Biochemist: The target is profilin-1 from Osmerus: MSGWDGWLSNLMGDENNGLQEGAIVGHTPGQESVWVASPVGTLGKITVAEIKMLVGKDRSPLFSGALTVGGVKCTTLRDALLSEDVKTLDLKTKVYDGQPDTFGISIAKTPMALIICKGQKDTHGGVLNKRVSELAEKLQKAGY

The starting minibinder is: SRDERQKEEMIRILRRAIERNRGELNDDMREALEFIIADAETMTAEEFLAHMELVGSAEQPTSRVARLAVDEYLARQ

Where do they meet?

Structural biologist: The binder's second and third helices lie across target strands bearing Thr75, Leu77, Arg78 and Lys92, between Phe63 at one end and His124 and Gly125 at the other. Every structure and effect here comes from prediction, with no binding measured.

Biochemist: Each design edits the incumbent, the best binder so far. What does Phe35Leu do?

Structural biologist: Phe35, in helix 2, rests on target Thr75, Leu77, Lys92 and Thr102. Predicted binding is sharply reduced, and the binder cannot be placed reliably. Leucine probably covers too little of the surface that the ring spans.

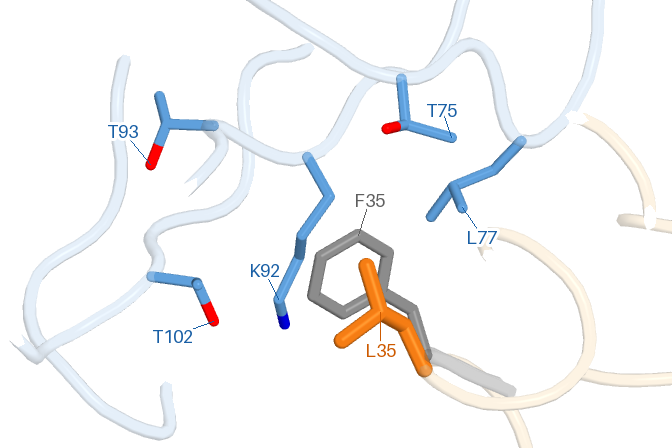
Phe35Leu overlaid on the earlier pose near target Thr75, Leu77 and Lys92, with the old side chain gray, the new orange and the target blue. Each close-up shows one of several predicted models, with close polar atoms joined by dashes; only those that persist from model to model count as bonds in the text.

Biochemist: And Asp28Asn?

Structural biologist: Asp28, in helix 2, touches target Phe63 and forms a salt bridge with Lys94. Computed binding goes up, making this the incumbent. Asn28 hydrogen-bonds to Lys94, keeps Phe63 and adds Ser64. A neutral amide may be easier to bury beside an aromatic ring.

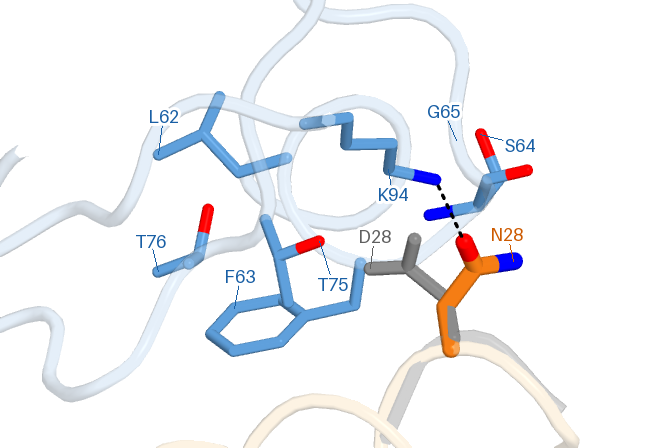
Asp28Asn with target Phe63, Ser64 and Lys94.

Biochemist: What about Glu31Lys + Glu47Gln + His51Trp + Ala58Phe?

Structural biologist: Glu31, in helix 2, bonds to target Thr75 and Lys94. In helix 3, Glu47 grazes His124 and His51 rests on Gly125, while loop residue Ala58 skims Arg78 to Ala80. The design underperforms badly in silico. Both new rings find contacts, but Lys31 replaces a salt bridge with a positive charge near target Lys94, one plausible cause.

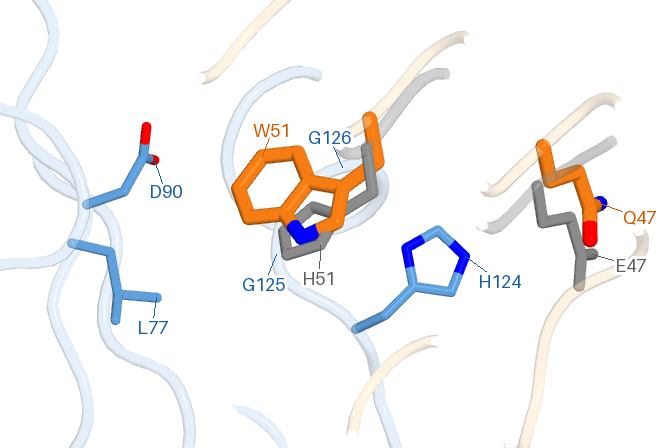
His51Trp and Glu47Gln with target Asp90, His124 and Gly125.

Biochemist: Take Asn26His + Glu31Ala + Phe35Leu + Ser57Thr.

Structural biologist: Besides positions 31 and 35, this changes two loop residues: Asn26 hydrogen-bonds to the target's Phe63 backbone, Ser57 to Arg78. Computed binding falls steeply. Thr57 keeps its bond, but His26 and Ala31 lose theirs, and Leu35 misses Thr102. The leucine, already harmful alone, could be explanation enough.

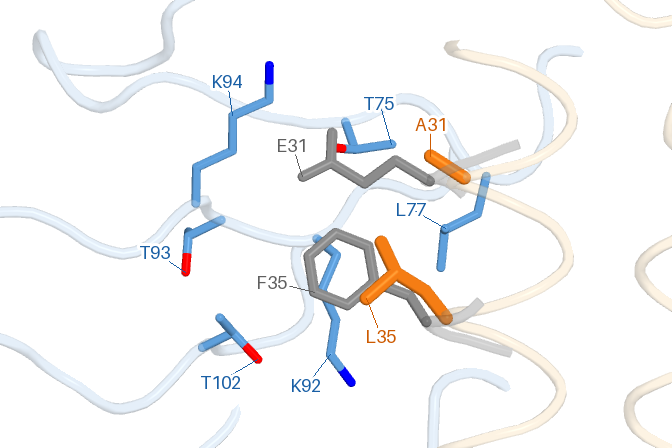
Phe35Leu and Glu31Ala with target Thr75, Lys94 and Thr102.

Biochemist: How does Met29Asp + Gln60Asn fare?

Structural biologist: Met29, in helix 2, and loop residue Gln60 both lean on target Phe63, and Gln60 also meets Asp79. Predicted binding is essentially unchanged, so the incumbent stays. Asp29 largely lets go of Phe63, while Asn60 hydrogen-bonds to the backbone of Leu77 and Asp79. Gains and losses may cancel.

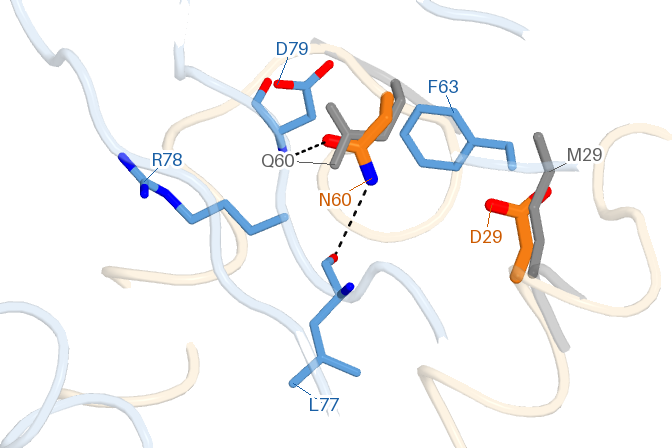
Gln60Asn and Met29Asp with target Phe63, Leu77 and Asp79.

Biochemist: And Val55Leu?

Structural biologist: Val55, in helix 3, only brushes target Leu77 and Arg78. Computed binding holds level, and the edit is not kept. Leucine fits more snugly against both, apparently to little benefit.

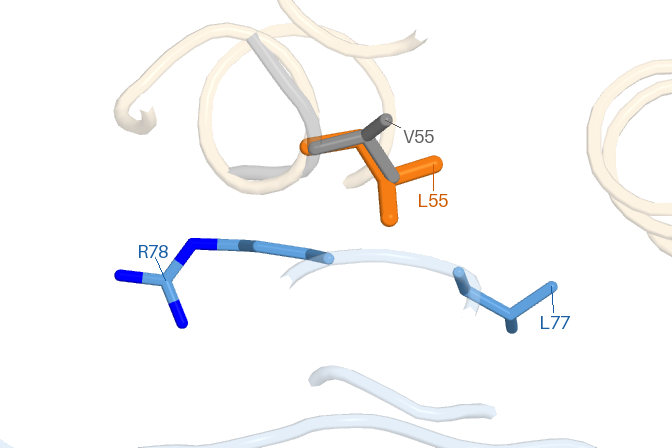
Val55Leu with target Leu77 and Arg78.

Biochemist: What about Ile36Ala + Val55Ala?

Structural biologist: Ile36, in helix 2, has no persistent target contact, and Val55 has just those light ones. The pair is predicted to destabilize the complex greatly. Ala55 loses Leu77 and His51 leaves Gly125, which seems too little to explain it. Trimming both hydrophobic side chains may loosen the binder's own core.

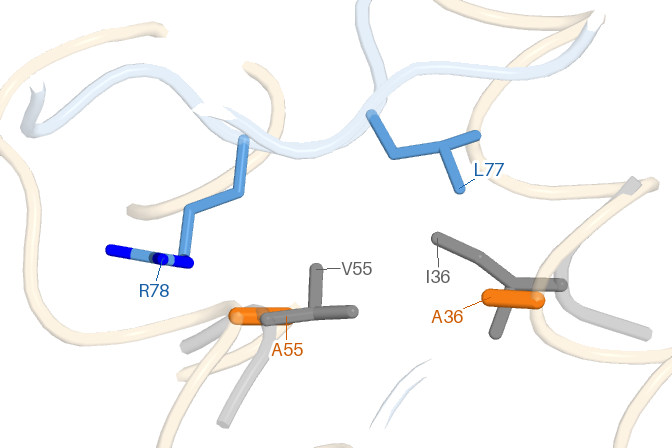
Val55Ala and Ile36Ala with target Leu77 and Arg78.

Biochemist: Then Ala50Asp + Thr62Val?

Structural biologist: Ala50, in helix 3, makes no lasting target contact; Thr62, in helix 4, grazes target Phe63 and Leu77. This design outperforms in silico and becomes the incumbent. Val62 settles against Phe63, while Asp50 stays off the interface. Replacing a hydroxyl with a methyl plausibly suits that hydrophobic patch, though neither edit is tested alone.

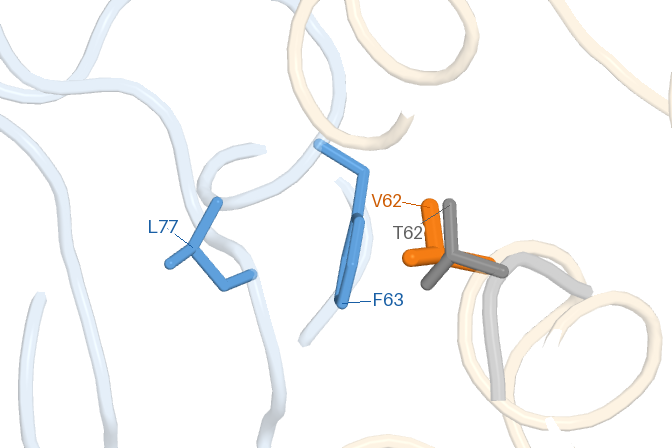
Thr62Val with target Phe63 and Leu77.

Biochemist: What does Ile36Leu + Asp39Ser + Met43Tyr + His51Ile do?

Structural biologist: Ile36 now skims target Leu77. Further along helix 2, Asp39 forms a salt bridge with Lys92; loop residue Met43 lies on His124, and His51 on Gly125. Predicted binding is greatly reduced, with no dependable binding mode. Serine cannot supply the charge pairing, but any of the edits could contribute.

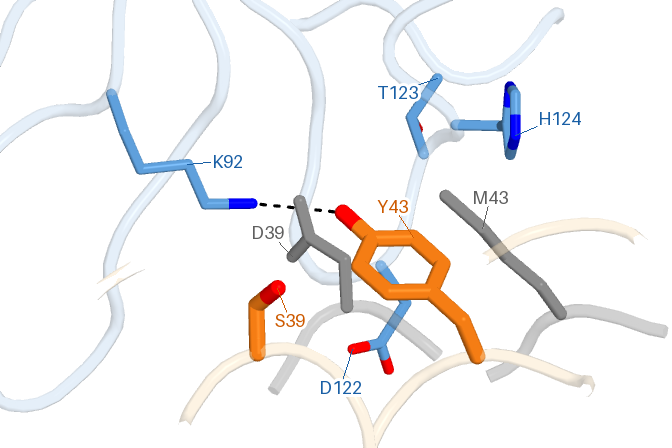
Met43Tyr and Asp39Ser with target Lys92, Asp122 and His124.

Biochemist: And Thr42Tyr + Ala58Lys?

Structural biologist: Thr42, ending helix 2, touches target Asp122 and bonds through its backbone to His124; Ala58 skims Arg78 and Asp79. Computed binding plunges, and the binder's placement is uncertain. Tyrosine may crowd the target loop, or lysine may be repelled by Arg78.

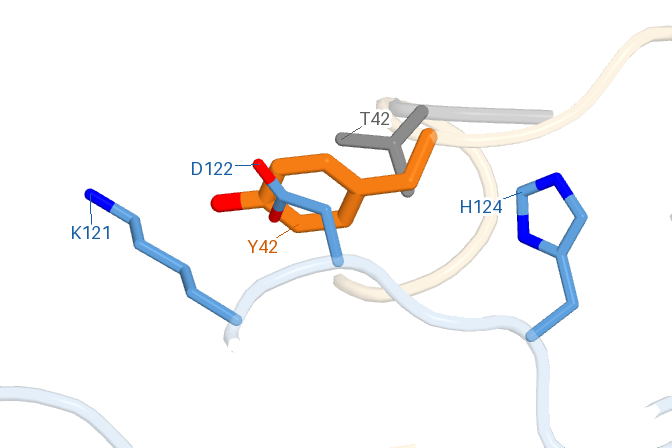
Thr42Tyr overlaid on the earlier pose near target Lys121, Asp122 and His124.

Biochemist: Consider Glu47Asp + His51Glu + Leu54Tyr + Gln60Glu.

Structural biologist: Leu54, in helix 3, lies against target Arg78 and Asn129, with a backbone hydrogen bond to Arg78. Glu47, His51 and Gln60 touch His124, Gly125 and Phe63, respectively. The design underperforms by a wide margin in silico, although Tyr54 gains side-chain hydrogen bonds to Arg78, Asp90 and Asn129. Asp47 loses contact, Glu51 nearly does, and Glu60 approaches the like-charged Asp79. Acids in these particular spots may outweigh the new bonds.

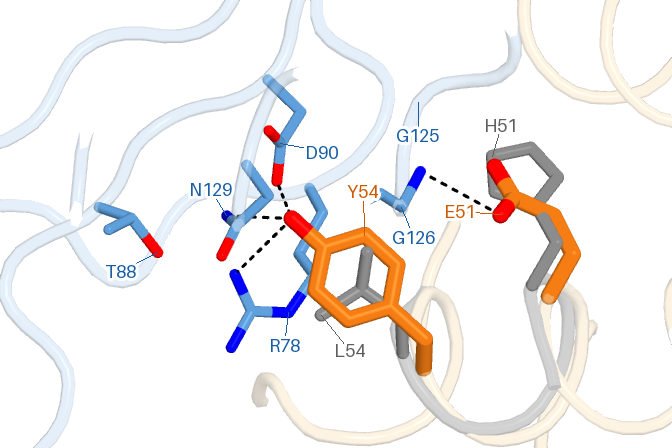
Leu54Tyr and His51Glu with target Arg78, Asp90, Gly125 and Asn129.

Biochemist: What about Phe35Leu + Glu47Asp + Leu54Ala + Ala58Glu?

Structural biologist: Phe35 currently covers target Thr75, Lys92 and Thr102; Glu47 grazes His124, and Leu54 and Ala58 border Arg78. Predicted binding is much reduced. Glu58 gains a salt bridge with Arg78, but Ala54 keeps only its backbone bond and Leu35 again misses Thr102. The lost packing probably dominates.

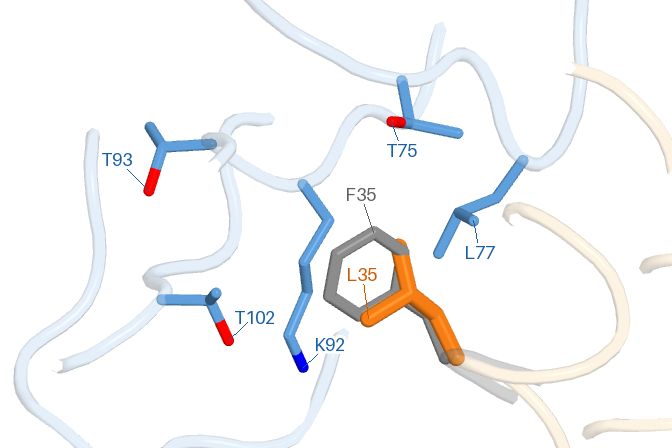
Phe35Leu with target Thr75, Leu77, Lys92 and Thr102.

Biochemist: And Glu31Ala + His51Leu + Leu54Ile + Ala58His?

Structural biologist: Glu31 holds target Thr75 and Lys94, His51 meets Gly125, and Leu54 and Ala58 adjoin Arg78. These edits are predicted to destabilize the complex severely, leaving no trustworthy arrangement to inspect. Removing Glu31's charge is again a suspect, without being isolated.

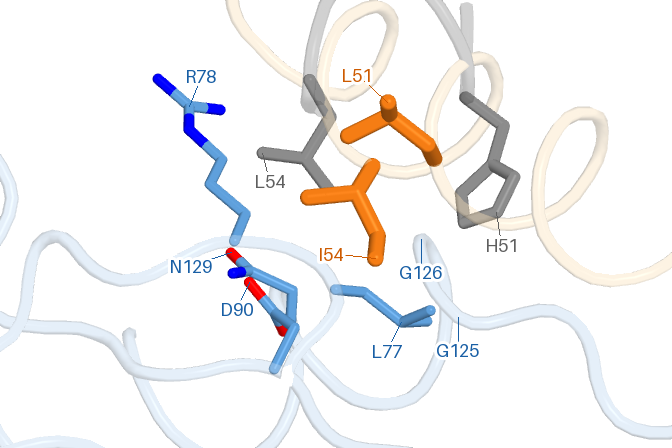
Leu54Ile and His51Leu with target Arg78, Gly125 and Asn129.

Biochemist: What does Ala32Arg do?

Structural biologist: Ala32, in helix 2, sits against target Leu77. Computed binding goes far down, and no convincing complex emerges. A long, charged side chain probably has no room where the helix lies so close to the strand.

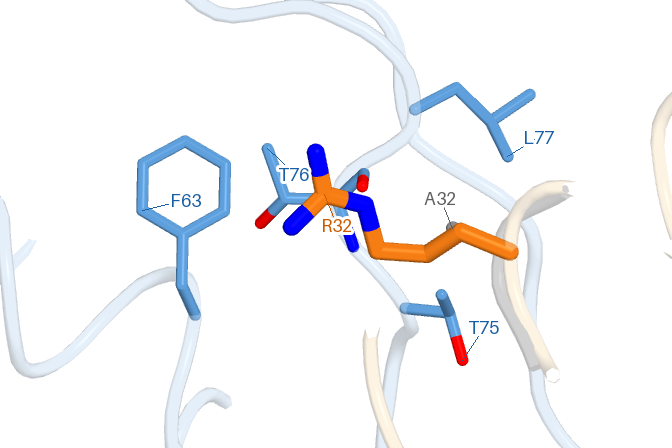
Ala32Arg with target Phe63, Thr75 and Leu77.

Biochemist: How about Gln6Leu + His51Tyr + Val55Leu + Gln60Asp?

Structural biologist: Gln6, in helix 1, is off the interface. His51 touches target Gly125, Val55 brushes Leu77 and Arg78, and Gln60 meets Phe63. Predicted binding is improved, and all these edits enter the incumbent. Tyr51 spans His124 and Gly125, and Asp60 hydrogen-bonds to Asp79's backbone, perhaps reaching it better than the longer glutamate could. Leu6 stays clear and Leu55's contacts are light. Val55Leu made no difference alone earlier, but the credit cannot be assigned.

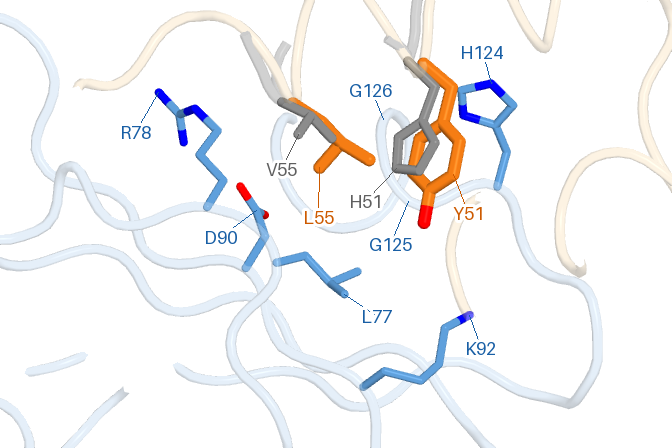
His51Tyr and Val55Leu with target Leu77, Arg78, His124 and Gly125.

Biochemist: Then Met43Glu + Tyr51Pro?

Structural biologist: Both old residues lie on target His124, and Tyr51 also covers Gly125. In silico, this design underperforms heavily. Glu43 adds a hydrogen bond to His124, but Pro51 loses touch with the target and Thr42 leaves Asp122. Proline, lacking a backbone NH, probably also distorts helix 3.

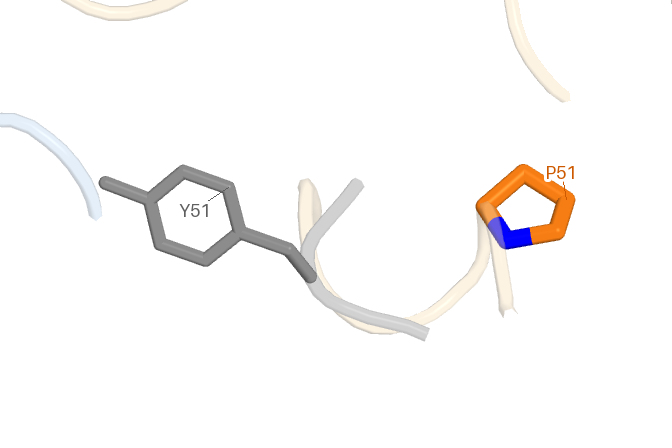
Tyr51Pro, with the old binder overlaid on the new pose and no target residue near enough to draw.

Biochemist: And Ile36Val?

Structural biologist: Ile36 by now presses on target Leu77. Predicted binding is about the same, and the incumbent stands. Valine makes lighter contact, so the extra methyl seems dispensable.

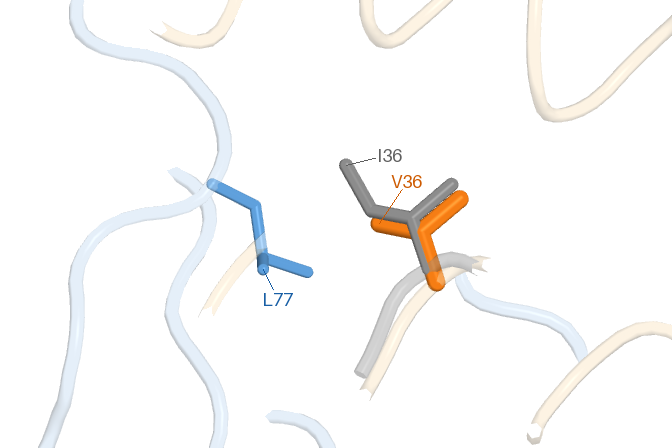
Ile36Val with target Leu77.

Biochemist: Which design is best overall?

Structural biologist: The one carrying Gln6Leu + Asp28Asn + Ala50Asp + His51Tyr + Val55Leu + Gln60Asp + Thr62Val. It far outperforms the start in silico, with a confidently modelled interface.

Its sequence is: SRDERLKEEMIRILRRAIERNRGELNDNMREALEFIIADAETMTAEEFLDYMELLGSAEDPVSRVARLAVDEYLARQ

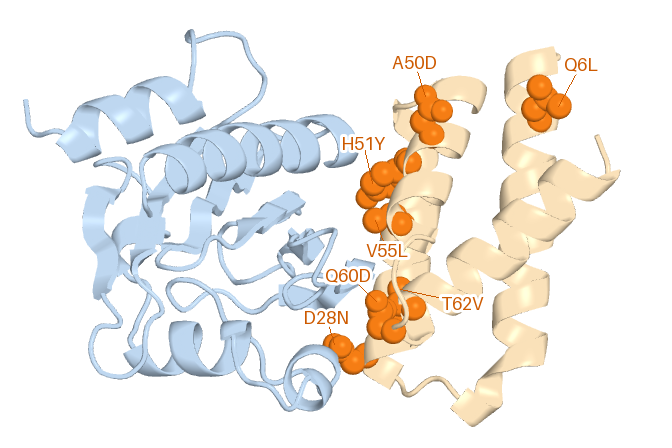
The final complex, with the target pale blue, the binder pale orange and side chains differing from the start as orange spheres.

Biochemist: So what does this target want from a binder?

Structural biologist: The predictions most clearly favor three features of helix 2: an aromatic ring at 35 over target Thr75, Lys92 and Thr102, a small residue at 32, and a neutral amide at 28 beside Phe63.

With evidence only from combined edits, they favor the acids Glu31 and Asp39 facing target Lys94 and Lys92, Leu54 against Arg78, and Tyr51 over His124 and Gly125. Near target Phe63 they favor hydrophobic Val62 and a short hydrogen-bonding side chain at 60. Positions 36 and 55 tolerate modest hydrophobic swaps.

They argue against shrinking Phe35 to leucine, putting arginine at 32, cutting both 36 and 55 to alanine and, less certainly, placing proline in helix 3. New hydrogen bonds or salt bridges are not enough when a design gives up the packing and charge pairing it already has.